# Designing a minibinder for the phosphatase TpbA

The starting design is a 63-residue minibinder that lays two helices against a mostly helical surface on the tyrosine-protein phosphatase domain of TpbA, a dual specificity phosphatase from Pseudomonas aeruginosa. All structures and binding effects described here are computed, not measured.

Target: DPSINLYRMSPTLYRSALPNAQSVALLQRLQVKTVVSFIKDDDRAWLGQAPVRVVSLPTHADRVDDAEVLSVLRQLQAAEREGPVLMHCKHGNNRTGLFAAMYRIVVQGWDKQAALEEMQRGGFGDEDDMRDASAYVRGADVDGL

Starting binder: SKEAERIFLRKLIKLFSERASDFKKLMKKLKKAGEKKKYAAAKKKFDGDERILKELRKDLAAV

Modelled complex:
Amino acid sequence: DPSINLYRMSPTLYRSALPNAQSVALLQRLQVKTVVSFIKDDDRAWLGQAPVRVVSLPTHADRVDDAEVLSVLRQLQAAEREGPVLMHCKHGNNRTGLFAAMYRIVVQGWDKQAALEEMQRGGFGDEDDMRDASAYVRGADVDGL
Amino acid sequence: SKEAERIFLRKLIKLFSERASDFKKLMKKLKKAGEKKKYAAAKKKFDGDERILKELRKDLAAV
Repeated sequence: DPSINLYRMSPTLYRSALPNAQSVALLQRLQVKTVVSFIKDDDRAWLGQAPVRVVSLPTHADRVDDAEVLSVLRQLQAAEREGPVLMHCKHGNNRTGLFAAMYRIVVQGWDKQAALEEMQRGGFGDEDDMRDASAYVRGADVDGL
Repeated sequence: SKEAERIFLRKLIKLFSERASDFKKLMKKLKKAGEKKKYAAAKKKFDGDERILKELRKDLAAV
């Protein structure tokens, strides 16, 4: 669903921008059991009474922390055991893009370059907005010397 | 399951092991180039990865 930048990453994981009340019917059709948010906004506000578990993991927009990455990946794995998961931030491209790339690498075994290409060129948003996320995924720049 | 958790932890260990190895290689290049400040920054990152690996290996052993 392009209106909230919604995409399927795996049988049990979806990614998006911040959903709205009109998104609830779709998420119920997809059998989403858990919504994981990387922003401070309260997802219950748009979910209402929908029987969906809300997990709040606010993360830095302007820098990446190893502890946050580890926590997010562990929480996603745990939540996926209970059923389909939606993860989101505000626009669905920076913080969500970072954690999507890390999920591809760690959980799905993608090589780093493929994950970077999806994050930067997959139509999710402006490449400049993802500079810090891209740097984190790249890691050490051995070749730059 | 416990086996699924072990598999996941091993994947995390693989990620940080490869990153630590890359930082070690970067440190060697920076030392040869005489880049003292960049060497110190790379060493800080390497040491951080080694700390993360220690905790992940502990978690794996405890599953």

On the binder's first helix, Phe8, Leu12, Leu15 and Phe16 cover a hydrophobic patch around target Leu70, Leu73, Met102 and Val106. Binder Lys11 hydrogen-bonds to the backbone of target Val107, while binder Arg19 forms a salt bridge with target Asp66. From the second helix, Asp59 pairs with target Arg74, and Asp49 and Ile52 lie by target Asp66.

## Step 1

With glutamine in place of Lys11 and phenylalanine in place of Leu15, the variant is predicted to bind about as well as the starting design, which remains the running best. Gln11 hydrogen-bonds to the target backbone at Ile105 instead of Val107. Phe15 keeps target Met102 but trades Val106 for Lys112 and Tyr136, apparently an even exchange.

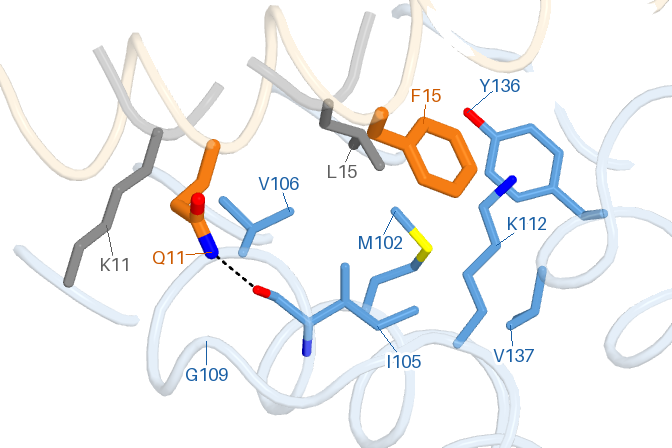
Gln11 and Phe15 near target Met102, Ile105 and Val106, with old side chains gray, new ones orange and target residues blue. Here and below, any dashes link polar atoms that lie close in one sampled model; some don't hold up in repeat predictions, and the text doesn't count them.

## Step 2

Modelling suggests that lysine in place of Arg19 enhances recognition of the target. Lysine keeps the salt bridge to target Asp66 but loses a hydrogen bond to target Tyr136. Binder Leu12, Phe16 and Leu26 gain contacts, so the helix may settle more snugly. The change is carried forward.

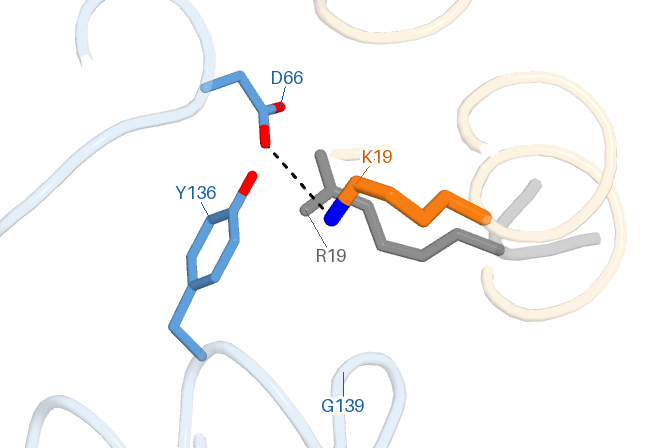
Lysine in place of Arg19, beside target Asp66 and Tyr136.

## Step 3

Once phenylalanine alone is put in place of Leu15, the binder is expected to grip about as tightly as the running best. The ring adds target Ile105 to its neighbours Met102 and Val106, while binder Leu12 loses target Arg74. Extra bulk seems merely tolerated, and leucine stays.

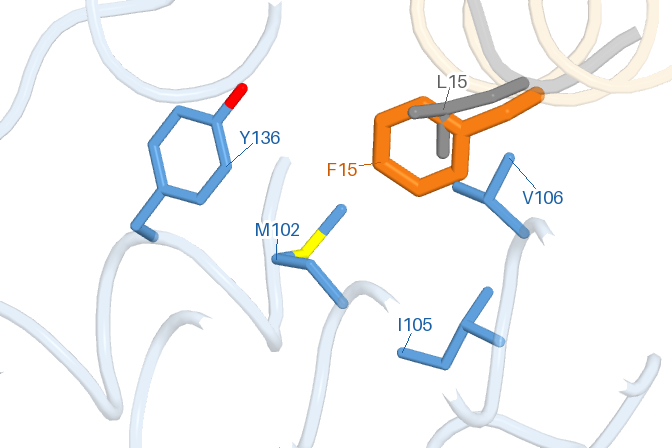
Phenylalanine in place of Leu15, beside target Met102, Ile105 and Val106.

## Step 4

Given leucine in place of Asp49 and asparagine in place of Arg57, the binder is predicted to bind more strongly. Asp49 holds a negative charge near the target's negative Asp66, whereas leucine packs against that residue. Position 57 has no lasting target contact either way. Relief of repulsion is the likely explanation, although neither change is tested alone. Both are kept.

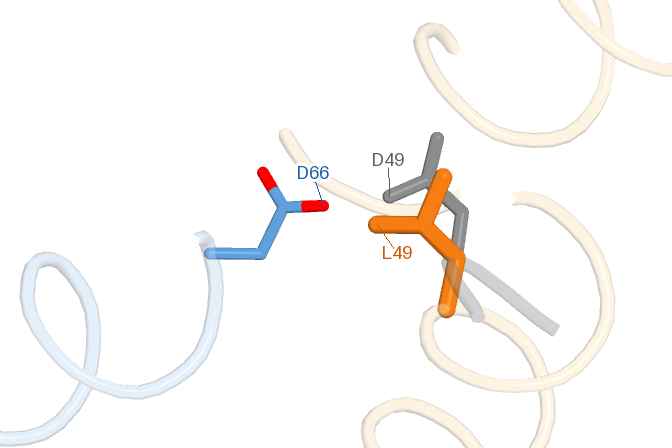
Leucine in place of Asp49, beside target Asp66.

## Step 5

Think of valine in place of Leu15, with asparagine in place of Leu49, as a predicted downgrade. The shorter valine touches target Ile105 and Val106 but no longer reaches Met102, and Asn49 only grazes target Asp66. Binder Leu12 also loses target Leu73 and Arg74. Thinner packing on either helix could be responsible, and both leucines stay.

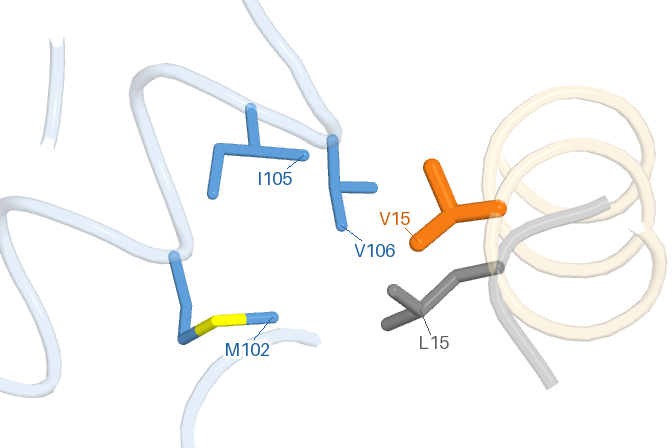
Valine in place of Leu15, with target Met102, Ile105 and Val106.

## Step 6

If the binder takes glutamine in place of Leu15 and arginine in place of Lys19, its computed engagement is severely impaired. No reliable binding position emerges, and the pair is dropped. Since the starting design accommodates Arg19, suspicion falls on polar glutamine facing the target's hydrophobic Met102 and Val106.

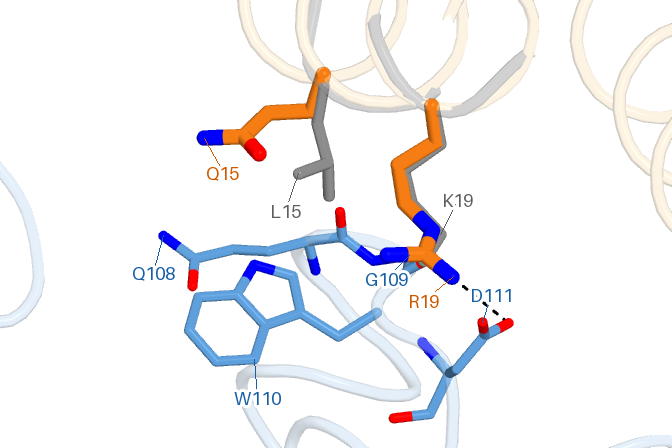
Gln15 and Arg19 with target Gln108, Trp110 and Asp111, the earlier binder superimposed on the new pose.

## Step 7

With phenylalanine in place of Glu5 and glutamate in place of Leu56, the variant is predicted to bind far more weakly than the running best. Its placement is uncertain, and it is discarded. Glu5 normally pairs with target Arg81, and Leu56 covers target Leu70. Breaking that salt bridge or bringing charge onto the hydrophobic patch could each be costly.

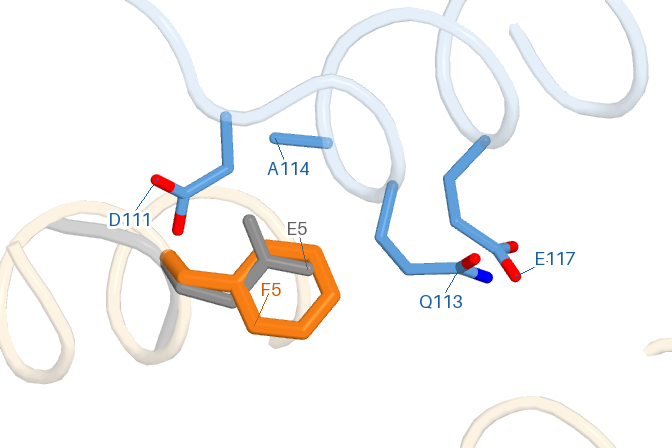
Phenylalanine in place of Glu5, with target Asp111, Gln113 and Glu117 and the earlier binder superimposed.

## Step 8

Modelling suggests that tyrosine in place of Lys11 greatly hinders recognition. Lysine lies along target Val106 and hydrogen-bonds to the backbone of Val107, a combination that a rigid ring may be unable to reproduce. The variant cannot be placed reliably, and lysine stays.

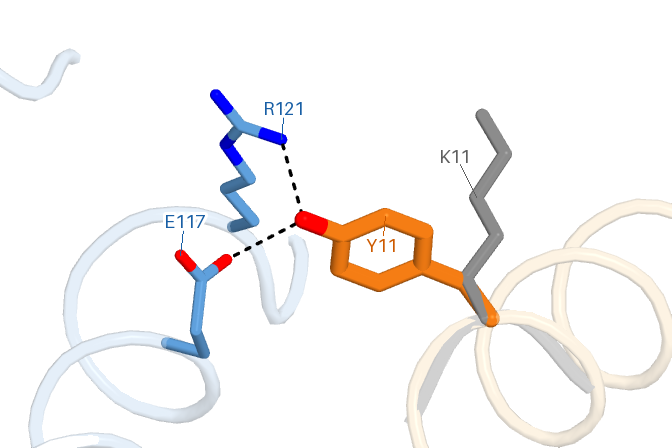
Tyrosine in place of Lys11, with target Glu117 and Arg121 and the earlier binder superimposed.

## Step 9

Once glutamine stands in place of both Leu15 and Glu50, the binder is expected to grip far more loosely. No dependable pose is found, and neither change is kept. Glu50 has no regular target partner, so this result, like step 6, points to Gln15 without isolating it.

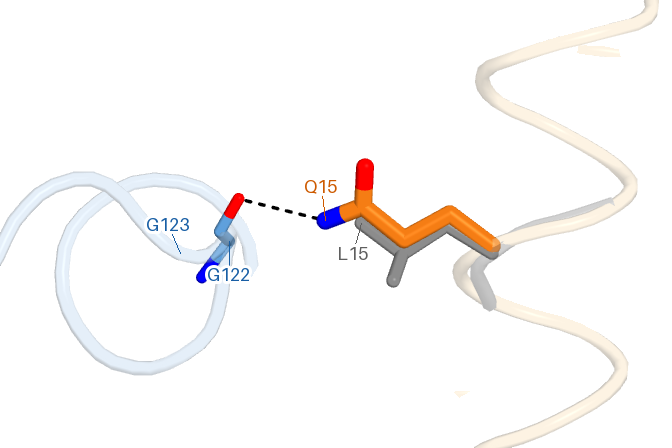
Glutamine in place of Leu15, with target Gly122 and Gly123 and the earlier binder superimposed.

## Step 10

Given arginine in place of Lys19 and isoleucine in place of Lys45, the binder is predicted to bind more strongly. Arginine keeps the salt bridge to target Asp66 and the packing against Tyr136, and adds a hydrogen bond to that tyrosine's backbone. Ile45 only brushes target Asp66 and Leu145, whereas Lys45 rests on the latter. The pair becomes part of the running best.

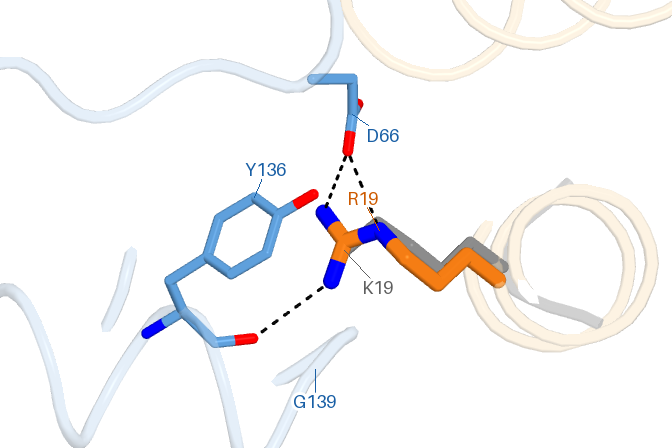
Arginine in place of Lys19, beside target Asp66 and Tyr136.

## Step 11

Think of tyrosine in place of Phe46 as neutral for predicted binding. Neither ring at this second-helix position consistently touches the target, so the added hydroxyl presumably has little to offer. Phenylalanine stays.

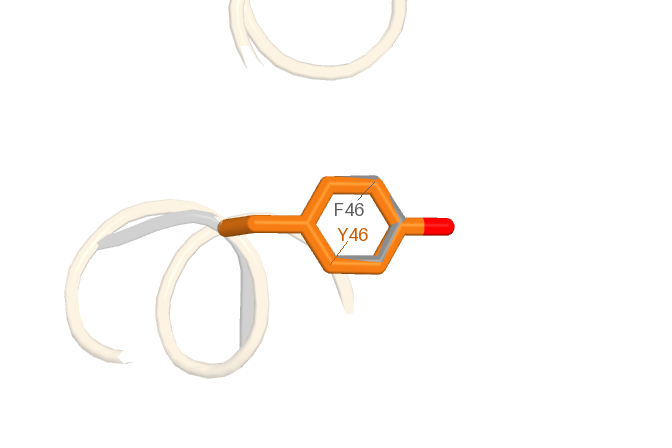
Tyrosine in place of Phe46, with no target residue near enough to draw.

## Step 12

If the binder takes lysine in place of Ile45, its computed engagement is preserved. Lysine merely skims target Val64, replacing equally faint contacts with Asp66 and Leu145. Ile45 stays, but this reversal suggests that arginine supplies the gain in step 10. Because step 2 favors lysine at position 19, the preference there may depend on other binder residues, perhaps Leu49.

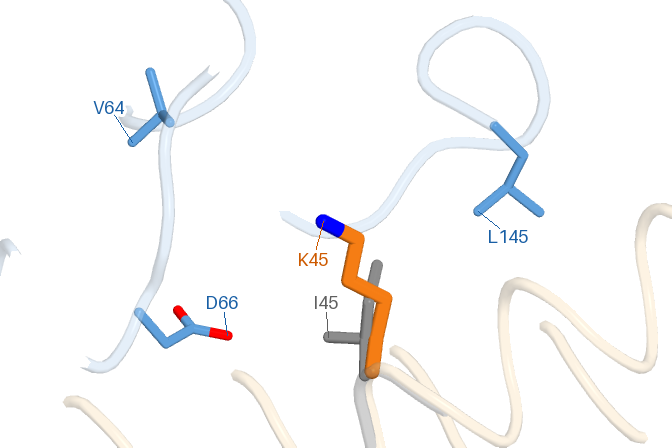
Lysine in place of Ile45, with target Val64, Asp66 and Leu145.

## Step 13

With glutamine in place of Ala40 and lysine in place of Ile45, the variant and the running best are predicted to bind about equally. Position 40 makes no lasting contact, and Lys45 again only grazes target Val64. Both seem peripheral, and neither change is adopted.

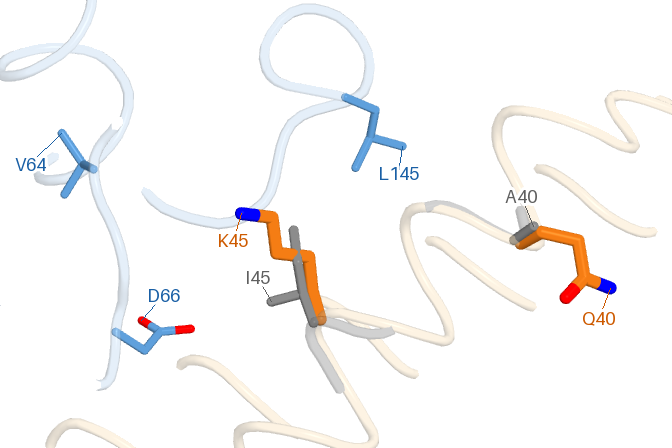
Gln40 and Lys45, with target Val64, Asp66 and Leu145.

## Step 14

Modelling suggests that histidine in place of Arg19, with tyrosine in place of Leu56, sharply hinders recognition. The pose becomes uncertain, and the pair is rejected. Histidine, shorter and mostly uncharged, probably cannot maintain the salt bridge to target Asp66, while tyrosine may crowd target Leu70.

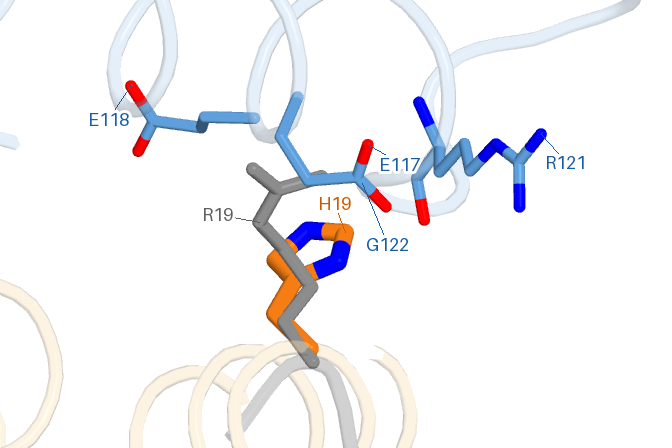
Histidine in place of Arg19, with target Glu117, Glu118 and Arg121 and the earlier binder superimposed.

## Step 15

Once tyrosine stands in place of Leu15 and lysine in place of Ile45, the binder is expected to grip about as tightly as before. Tyr15 covers target Met102, Ile105 and Val106, as phenylalanine does in step 3, and Lys45 remains marginal. The ring appears to supply enough nonpolar surface, but the running best is unchanged.

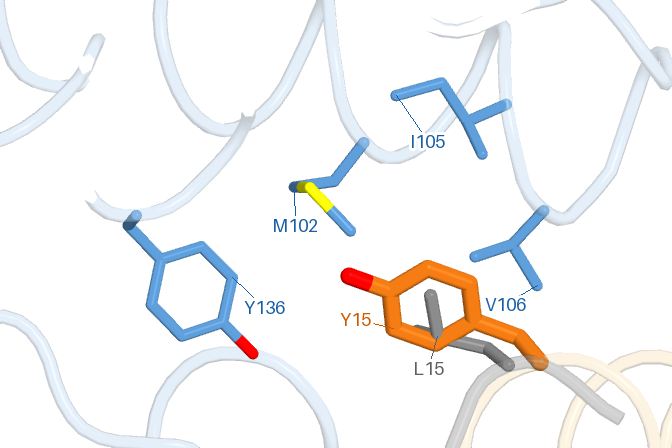
Tyrosine in place of Leu15, beside target Met102, Ile105 and Val106.

## Step 16

Given valine in place of Lys11 and tyrosine in place of Arg19, the binder is predicted to bind much less strongly. It has no trustworthy placement and is set aside. Valine's side chain cannot hydrogen-bond to the target backbone, and tyrosine offers target Asp66 no positive charge. Either loss might explain the result.

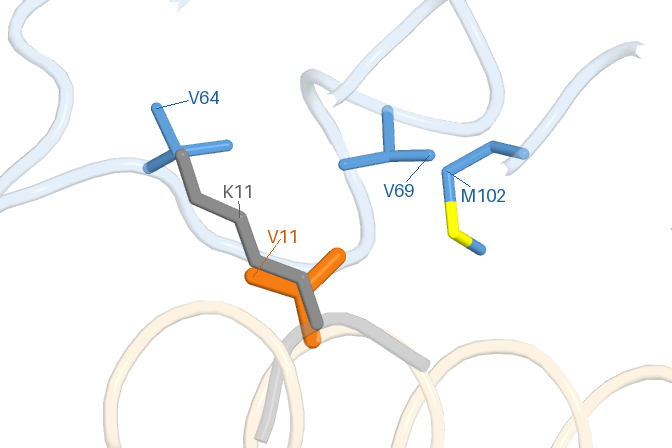
Valine in place of Lys11, with target Val64, Val69 and Met102 and the earlier binder superimposed.

## Step 17

Think of tyrosine in place of Phe8, with histidine in place of Leu26, as a large predicted downgrade. Phe8 nestles against target Leu73, Arg74 and Gln77, and Leu26 against target Ala140 and Asp141. Added polarity could disturb either site, but the new pose is too uncertain to show how. Neither change is kept.

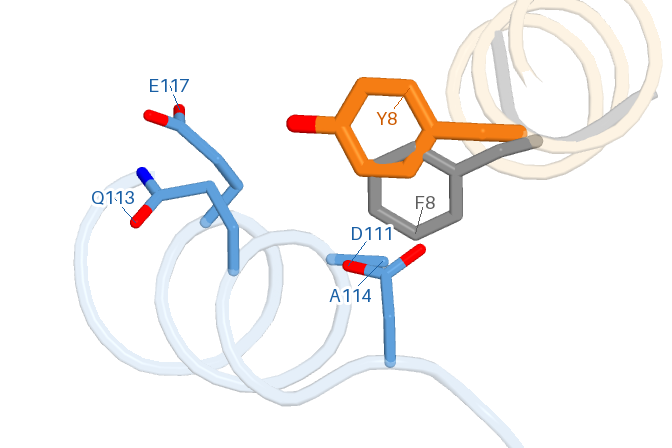
Tyrosine in place of Phe8, with target Asp111, Gln113 and Glu117 and the earlier binder superimposed.

## Step 18

If the binder takes lysine in place of Ala33 and glutamate in place of Ala40, its computed engagement is essentially preserved. Neither position steadily meets the target, which probably explains why the charges are tolerated. Both alanines stay.

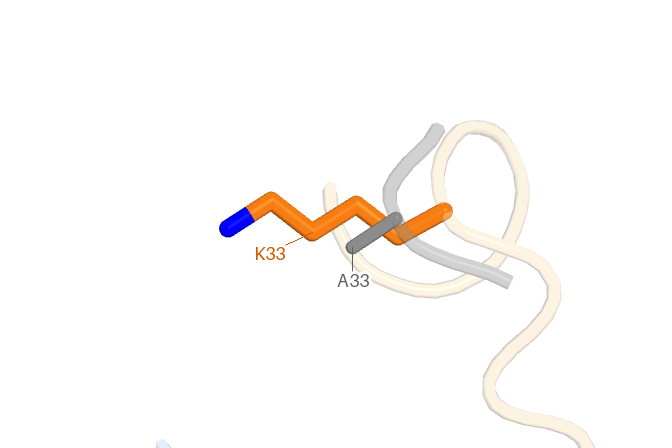
Lysine in place of Ala33, with no target residue near enough to draw.

## The resulting design

The overall best comes from step 10 and is predicted to bind far better than the start, with a confidently modelled interface. It carries isoleucine in place of Lys45, leucine in place of Asp49 and asparagine in place of Arg57, with Arg19 restored.

Final binder: SKEAERIFLRKLIKLFSERASDFKKLMKKLKKAGEKKKYAAAKKIFDGLERILKELNKDLAAV

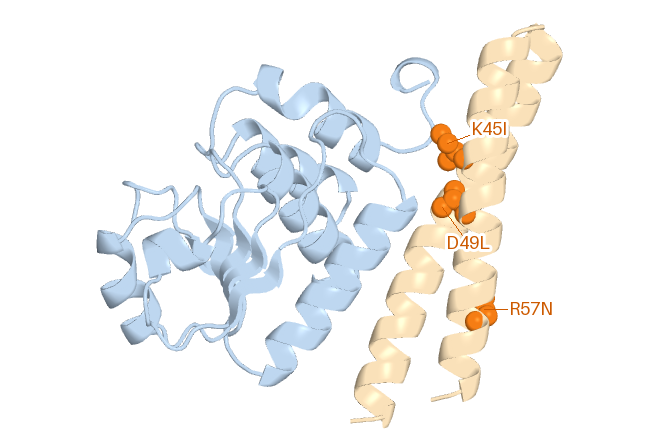
The whole complex, with the target pale blue, the binder pale orange and side chains that differ from the start as orange spheres.

## What this target wants

The predictions favor a nonpolar binder face of Phe8, Leu12, Leu15, Phe16, Ile52 and Leu56 over target Leu70, Leu73, Met102 and Val106, extended by binder Phe23 and Leu26 at target Ala140. Position 15 accepts leucine or an aromatic ring, whereas variants with valine or glutamine there fare worse.

Around this face, they favor Lys11 reaching the target backbone, and acidic Glu5 and Asp59 facing the target's arginines. Target Asp66 appears best served by arginine or lysine at binder position 19 and leucine at 49. Binder positions 33, 40, 45 and 46 tolerate the changes tried.

The predictions argue against tyrosine at position 11 and, less directly because the changes come in pairs, against negative charge beside target Asp66, loss of positive charge at position 19, and small or strongly polar replacements in the hydrophobic face.